Q: A lone phenylalanine stands out among the mostly charged residues of this site on a bacterial four helix bundle protein.

The target reads: MAKIERFEDIDAWQKGRELTKIIYKLTAQGDIAKDFALKDQLRRASISIMANIAEGFEREGNKEFKQFLAMAKGSVGELKSHLYVALDSSRMSQQDFNQLMGLANETSRLIAGFLRYLKDSDHKGSKFK

The starting nanobody reads: EVQLVESGGGLVQPGGSLRLSCAASGFDFSTYNMSWVRQAPGKGLEWVATIRAGSGSTDYVDSVKGRFTISRDNAKKSLYLQMNSLRAEDTAVYYCARGIYVPGASDYRGQGTLVTVSS

Computed backbone of the complex, before any changes:
């Protein structure tokens, strides 16, 4: 794996950024924009994914980084749960739900892959930094 | 829709050279780090090289350092791998991948191009 020089290099962060852009776009219009509580929950969860990945990177320790990646993965789970509420309440179309759920699943997979990499690196004595 | 199409593979003798290309579409190519990964027959995927967006800095797996050069052309939305001093162990299907590529996890990759290094 290439050296990560900045948190922007992290694939999971980039995917989380794509996801957050779409969350903000879709929640700015239509019936969901009028559902203040659901809109806020969706936006907060998506921002938390990016923020946890970036903060974990900046804390300069593999143990801390793994903890923040786990929190980011948790935020993906929270976002996915809110997407079902948006679908079932007719605030979100099936097409938009499928798009966002796909991106959320991809983000979760990238976080999990990175967590496995960091755990393996610790056992092998490799330094991430 | 994200698409990555590799080309330039073929049969080459040991010590020879090949240049691989990857045409990218469906995303903002200039803002993504790009990687080459390869899969030898019956083996798992191996990361080969990465070129970063912005800085353009590069990293290589030790086994190809000094022999392979990754480059990009953001205007053409293309990624390249110049492979020199090829060895039999470089025989693999080579894939263009979006991102840094973490072993066991990837964002997107193409269908691959076969490189065979044989006498």
């Amino acid at each position: 794996m290439a050296k990560i020089e900045r948190f922007e290099d992290i694939d999971a962060w980039q995917k989380g950024r794509e996801l957050t852009k779409i969350i903000y776009k879709l929640t700015a219009q239509g019936d969901i924009a009028k559902d203040f509580a659901l809109k806020d929950q969706l936006r907060r969860a998506s921002i938390s994914i990016m923020a946890n990945i970036a903060e974990g990177f900046e804390r300069e320790g593999n143990k801390e980084f793994k903890q923040f990646l786990a929190m980011a993965k948790g935020s993906v789970g929270e976002l996915k749960s809110h997407l079902y509420v948006a679908l079932d309440s007719s605030r979100m179309s099936q097409q938009d739900f499928n798009q966002l759920m796909g991106l959320a699943n991809e983000t979760s997979r990238l976080i999990a892959g990175f967590l496995r990499y960091l755990k393996d690196s610790d056992h092998k004595g490799s330094k991430f930094k | 829709e994200v698409q990555l199409v590799e080309s330039g593979g073929g049969l080459v003798q040991p010590g020879g050279s090949l240049r691989l290309s990857c045409a990218a579409s469906g995303f903002d190519f200039s803002t993504y780090n790009m990687s080459w990964v390869r899969q030898a027959p019956g083996k798992g995927l191996e990361w080969v090289a990465t070129i970063r967006a912005g800085s353009g800095s590069t990293d290589y797996v030790d086994s190809v350092k000094g022999r392979f050069t990754i480059s990009r052309d953001n205007a053409k939305k293309s990624l390249y791998l110049q492979m020199n001093s090829l060895r039999a162990e470089d025989t693999a299907v080579y894939y263009c991948a979006r991102g840094i590529y973490v072993p066991g996890a990837s964002d997107y990759r193409g269908q691959g191009t076969l490189v065979t290094v044989s006498s």

How do they meet?

A: With each chain numbered sequentially, binder R52 forms salt bridges with target E5 and D9, Y32 hydrogen-bonds to target E18, and W47 and I100 cover the target's N-terminus. All structures and outcomes here are computed, and only experiments could confirm them.

Q: What does the binder variant G104→S/A105→E do?

A: In CDR3, G104 grazes target R116, and A105 grazes R109 and G113. The variant ranks far worse, with no reliable binding mode. The loop may need small residues beside this helix.

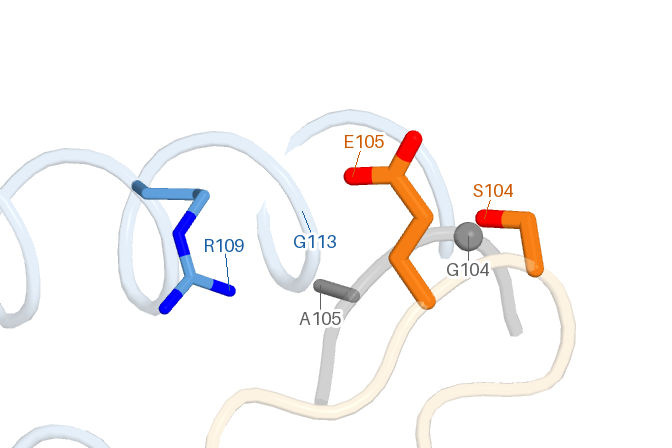
G104→S/A105→E is overlaid on the earlier pose near target R109 and G113, with old side chains gray, new ones orange and target residues blue. These views use one predicted model apiece and draw its polar contacts as dashes; a bond that most other predictions lack is treated as absent in the text.

Q: And Y32→F/T50→S/D107→L?

A: Y32 contacts target Q14 and E18, T50 rests on target A2, and D107 pairs with target K15. This is expected to hurt greatly, and no clear pose emerges. Losing the tyrosine hydroxyl may contribute.

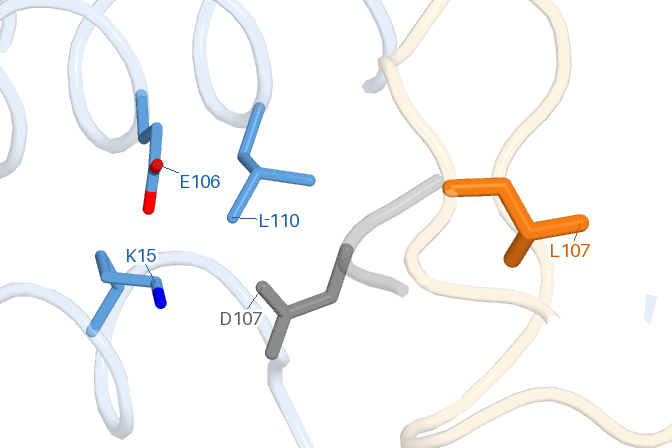
D107→L is overlaid on the earlier pose near target K15, E106 and L110.

Q: What about G104→A/S106→M?

A: G104 skims target R116, and the S106 backbone hydrogen-bonds to target R109. The pair ranks far worse and cannot be placed reliably, perhaps because added bulk crowds the helix.

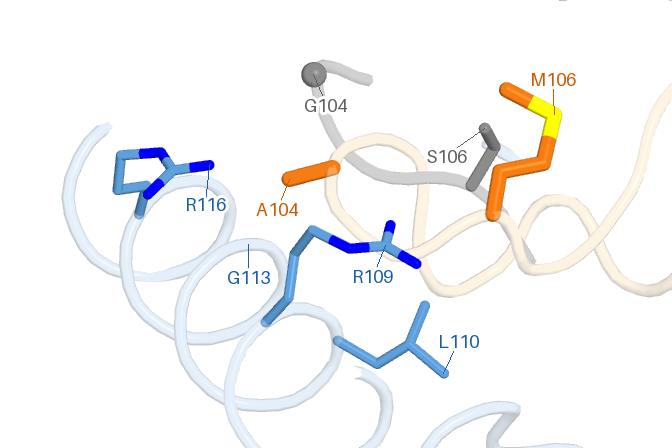
G104→A/S106→M is overlaid on the earlier pose near target R109 and R116.

Q: How does G99→A/Y101→L fare?

A: Both CDR3 residues lightly touch target D11, and Y101 also brushes M1. It ranks far worse, with its placement uncertain. Such faint contacts do not explain the drop.

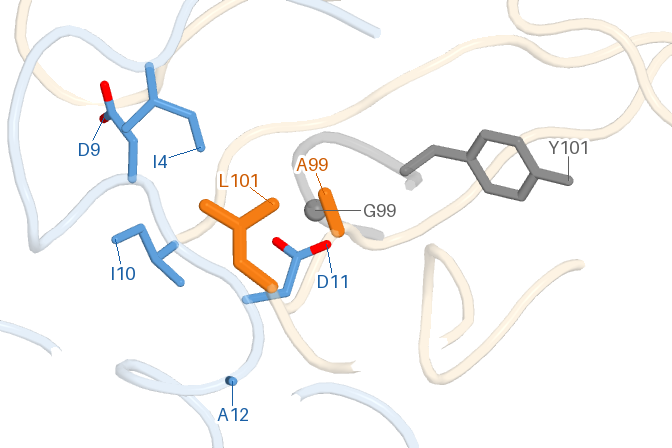
G99→A/Y101→L is overlaid on the earlier pose near target D9 and D11.

Q: And I100→N/Y101→L?

A: I100 lies against target M1, A2 and D9 and bonds to D11 through its backbone, while Y101 grazes M1 and D11. The mutations are expected to hurt badly, leaving no dependable pose. Y101→L is shared with the previous variant, which makes it a suspect without isolating it.

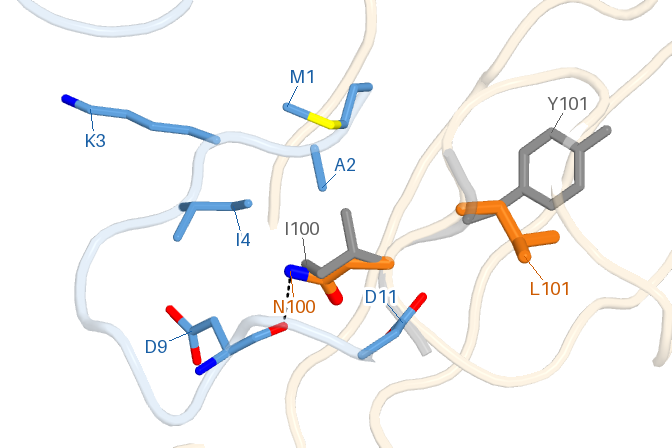
I100→N/Y101→L is shown with target M1, A2, D9 and D11.

Q: What happens with T50→P/I100→P/Y101→R?

A: T50 touches target A2, while I100 and Y101 face target M1 and D11. This ranks far worse and finds no convincing fit. Proline restricts the backbone and removes its amide hydrogen, so either one could distort the binding surface.

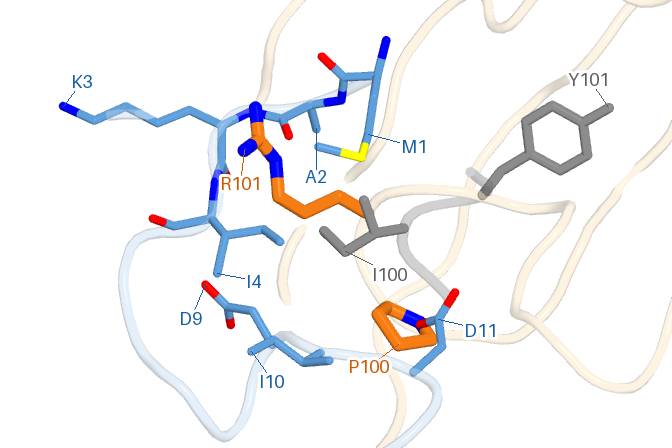
I100→P/Y101→R is overlaid on the earlier pose near target M1, D9 and D11.

Q: And V102→I/Y108→L?

A: V102 leans on target M1, and Y108 brushes target K15 and E106. The variant ranks far worse, with no trustworthy pose. The contacts offer little explanation, though Y108 might support the base of CDR3.

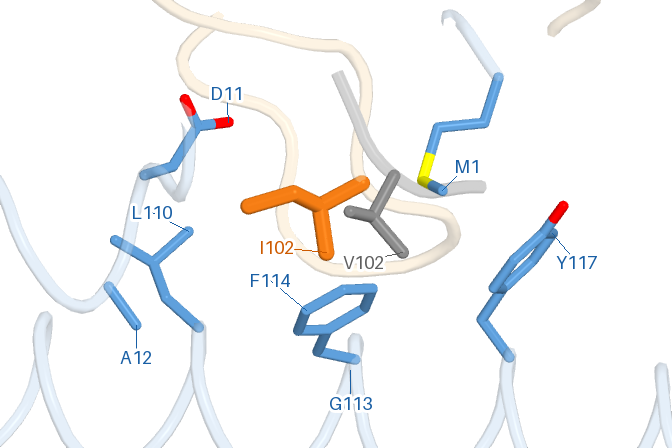
V102→I is overlaid on the earlier pose near target M1, F114 and Y117.

Q: What of S57→Y/D59→M/S106→L?

A: These hydrogen-bond to target E5, the K3 backbone and R109 respectively, and D59 also touches A2. Replacing them is expected to hurt greatly, and the pose becomes uncertain. Larger, greasier side chains may suit these polar surroundings poorly.

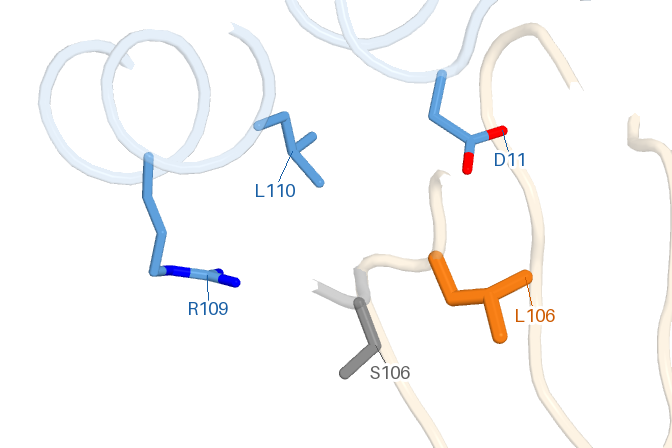
S106→L is overlaid on the earlier pose near target R109 and L110.

Q: How about T31→H/G54→Y/S106→G?

A: T31 in CDR1 grazes target Q14, G54 in CDR2 has no lasting contact, and S106 bonds to target R109. This ranks better and becomes the working design.

H31 now rests on target R17, while Y54 lies against target R6 and E8 and hydrogen-bonds to R6. Binder N33 gains hydrogen bonds to target Q14, although G106 loses its contact and I100 leaves target D9. The new rings probably help by covering long charged side chains, but no mutation is tested alone.

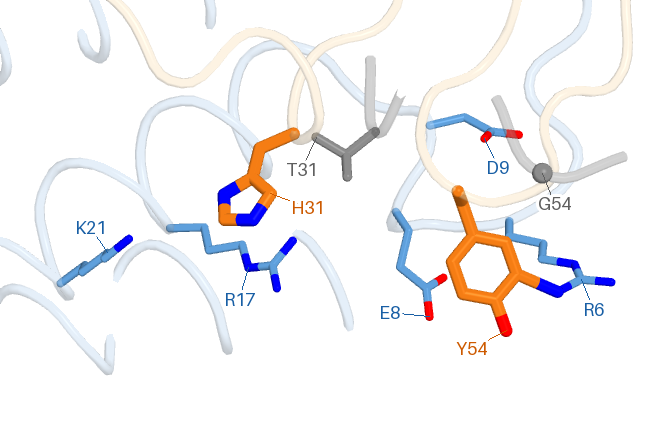
T31→H/G54→Y is shown with target R6, E8 and R17.

Q: What does N33→T/R52→K/G99→D do?

A: N33 bonds to target Q14 and the D9 backbone, R52 pairs with target E5 and D9, and G99 skims target D11. It ranks far worse than the working design and has no settled pose. The polar network may be disrupted, and D99 could repel D11.

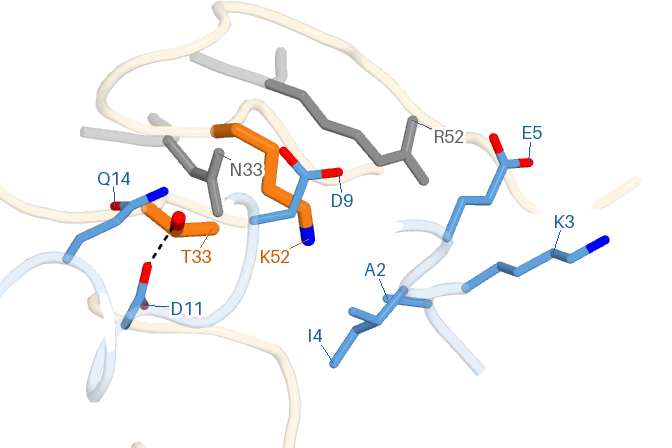
N33→T/R52→K is shown with target E5, D9 and Q14.

Q: And I100→L/D107→G?

A: I100 now touches target M1, A2 and I4, with backbone bonds to A2 and D11, while D107 only grazes target L110. The ranking is essentially unchanged, so the working design stays. L100 keeps I4 and the D11 bond, and G107 makes no steady contact. This suggests the lost contacts matter little.

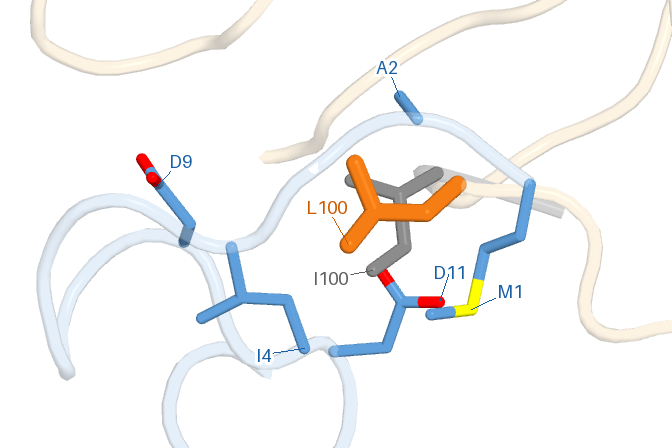
I100→L is shown with target M1, A2, I4 and D11.

Q: What about N33→A/R52→E/D59→E?

A: N33 engages target D9 and Q14, R52 engages K3, E5 and D9, and D59 engages A2 and K3. This is expected to hurt severely, with no credible pose. Alanine cannot make asparagine's side-chain bonds, and E52 probably repels the target's acidic patch.

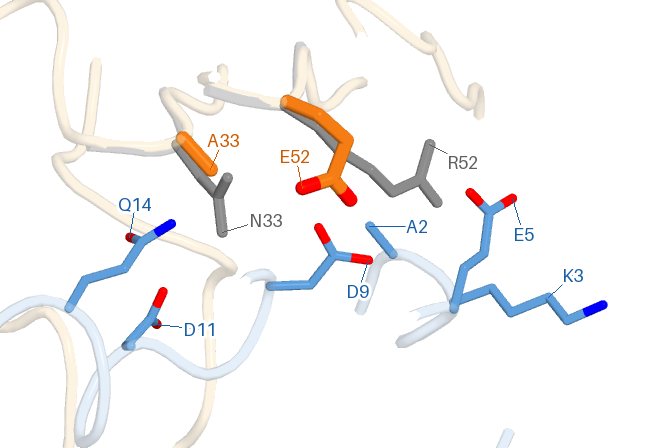
N33→A/R52→E is overlaid on the earlier pose near target E5, D9 and Q14.

Q: How does H31→D/Y54→G fare?

A: H31 sits on target R17, and Y54 on target R6 and E8. The variant ranks worse. D31 gains a salt bridge to target K21, but G54 has no lasting contact and R52 stops packing against target D9. The new charge pair apparently cannot make up for the lost rings.

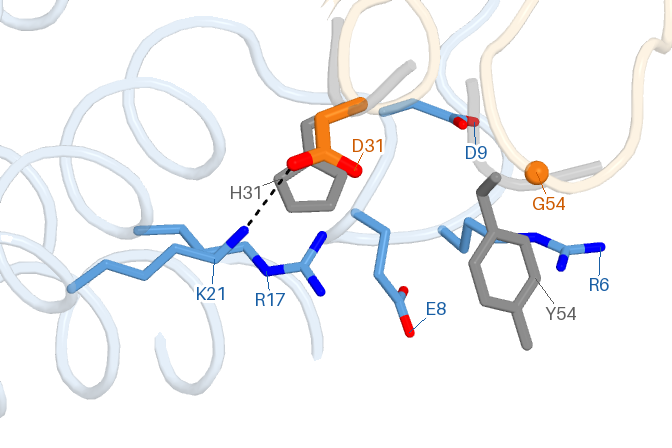
H31→D/Y54→G is shown with target R6, E8, R17 and K21.

Q: And D28→S/Y54→W?

A: D28 in CDR1 brushes target K21, and Y54 covers target R6 and E8, bonding to R6. The change is expected to hurt. S28 still brushes K21 and W54 keeps the packing, but the R6 bond disappears, as do N33's bonds to target Q14. Tyrosine's hydroxyl may therefore matter more than a bigger ring.

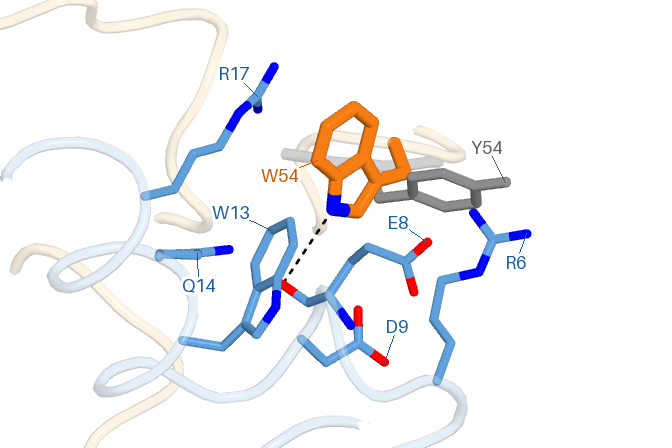
Y54→W is shown with target R6, E8 and Q14.

Q: What happens with H31→R/Y32→L/V102→I?

A: H31 touches target R17, Y32 lies on target Q14 and K15 and bonds to E18, and V102 meets target M1, F114 and Y117. This ranks worse. R31 sits near the positive R17 and K21, L32 loses the E18 bond and most packing, and I102 keeps valine's partners. The CDR1 mutations seem the likelier cause.

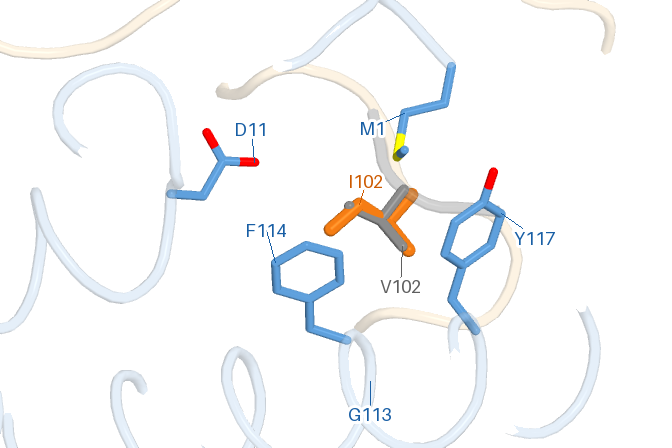
V102→I is shown with target M1, F114 and Y117.

Q: And I100→G/V102→I?

A: I100 covers target M1, A2 and I4, with backbone bonds to A2 and D11, and V102 touches target M1, F114 and Y117. The pair ranks far better and becomes the working design.

G100 keeps only the D11 bond, and I102 settles against target G113. Binder W47 and T50 lose their packing on the target's N-terminus, while Y54 and S55 gain hydrogen bonds to target D9. Removing the side chain at position 100 may let the nanobody shift toward these polar contacts. V102→I also appears in variants that rank worse, so glycine or the combination is probably responsible.

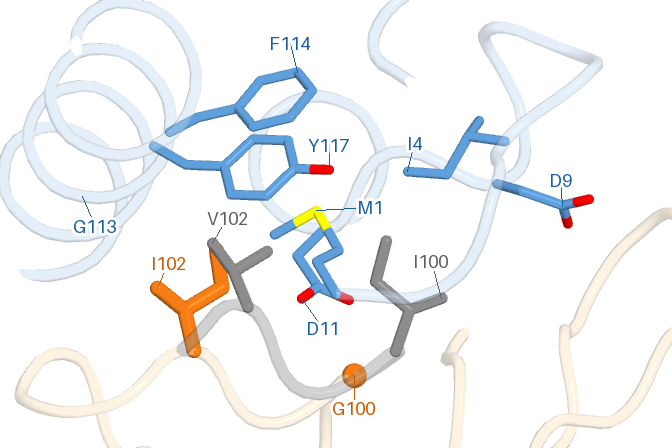
I100→G/V102→I is shown with target M1, D9, D11 and G113.

Q: What about A53→Y/D59→V?

A: In CDR2, A53 skims target D9 and Q14, and D59 rests on target A2. This is expected to hurt greatly, and no reliable pose remains. Tyrosine may be too large beside the hydrogen bonds around D9, though D59→V could contribute.

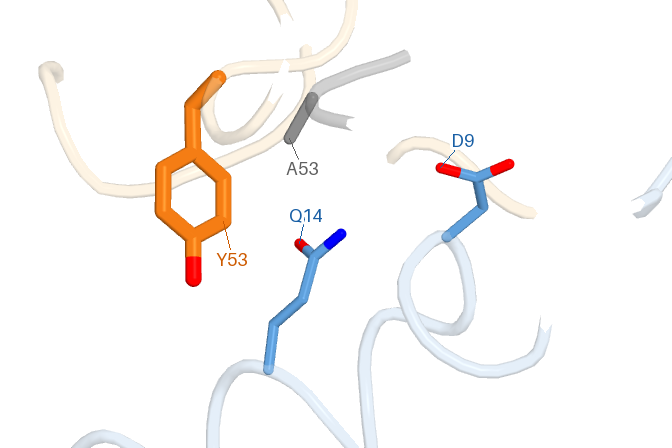
A53→Y is shown with target D9 and Q14.

Q: Which design is best overall?

A: The one carrying T31→H/G54→Y/I100→G/V102→I/S106→G. It ranks far better than the start, and its interface is predicted with moderate confidence.

Its sequence is: EVQLVESGGGLVQPGGSLRLSCAASGFDFSHYNMSWVRQAPGKGLEWVATIRAYSGSTDYVDSVKGRFTISRDNAKKSLYLQMNSLRAEDTAVYYCARGGYIPGAGDYRGQGTLVTVSS

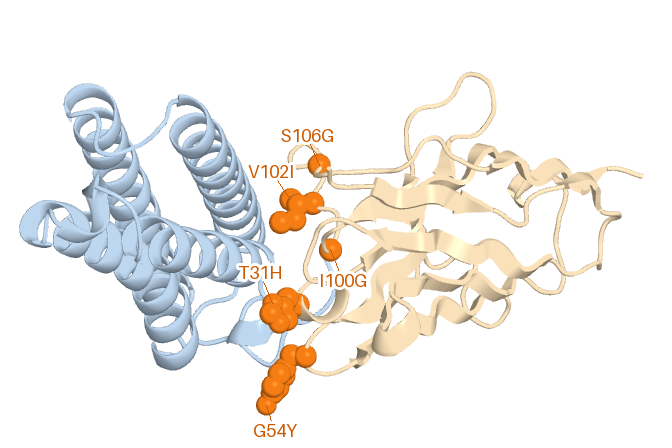
The whole final complex shows the target in pale blue and the binder in pale orange, with side chains that differ from the start as orange spheres.

Q: So what does this target want from a binder?

A: The predictions favor a hydrogen-bond network around target D9, D11 and Q14, supplied by binder N33, S55 and the backbones of Y54 and G100, with R52 lying against D9. Rings flank it: H31 on target R17, Y32 on Q14 and E18, and Y54 on R6 and E8. Acidic D28 pairs with target K21. In CDR3, they favor glycine at 100 together with isoleucine at 102, which meets target G113.

They disfavor variants that put positive charge at 31 or negative charge at 52, replace the tyrosines at 32, 54, 101 or 108, or add bulk at 53, 99 or 104 to 106. Because these mutations come in groups, each single-position preference remains an inference.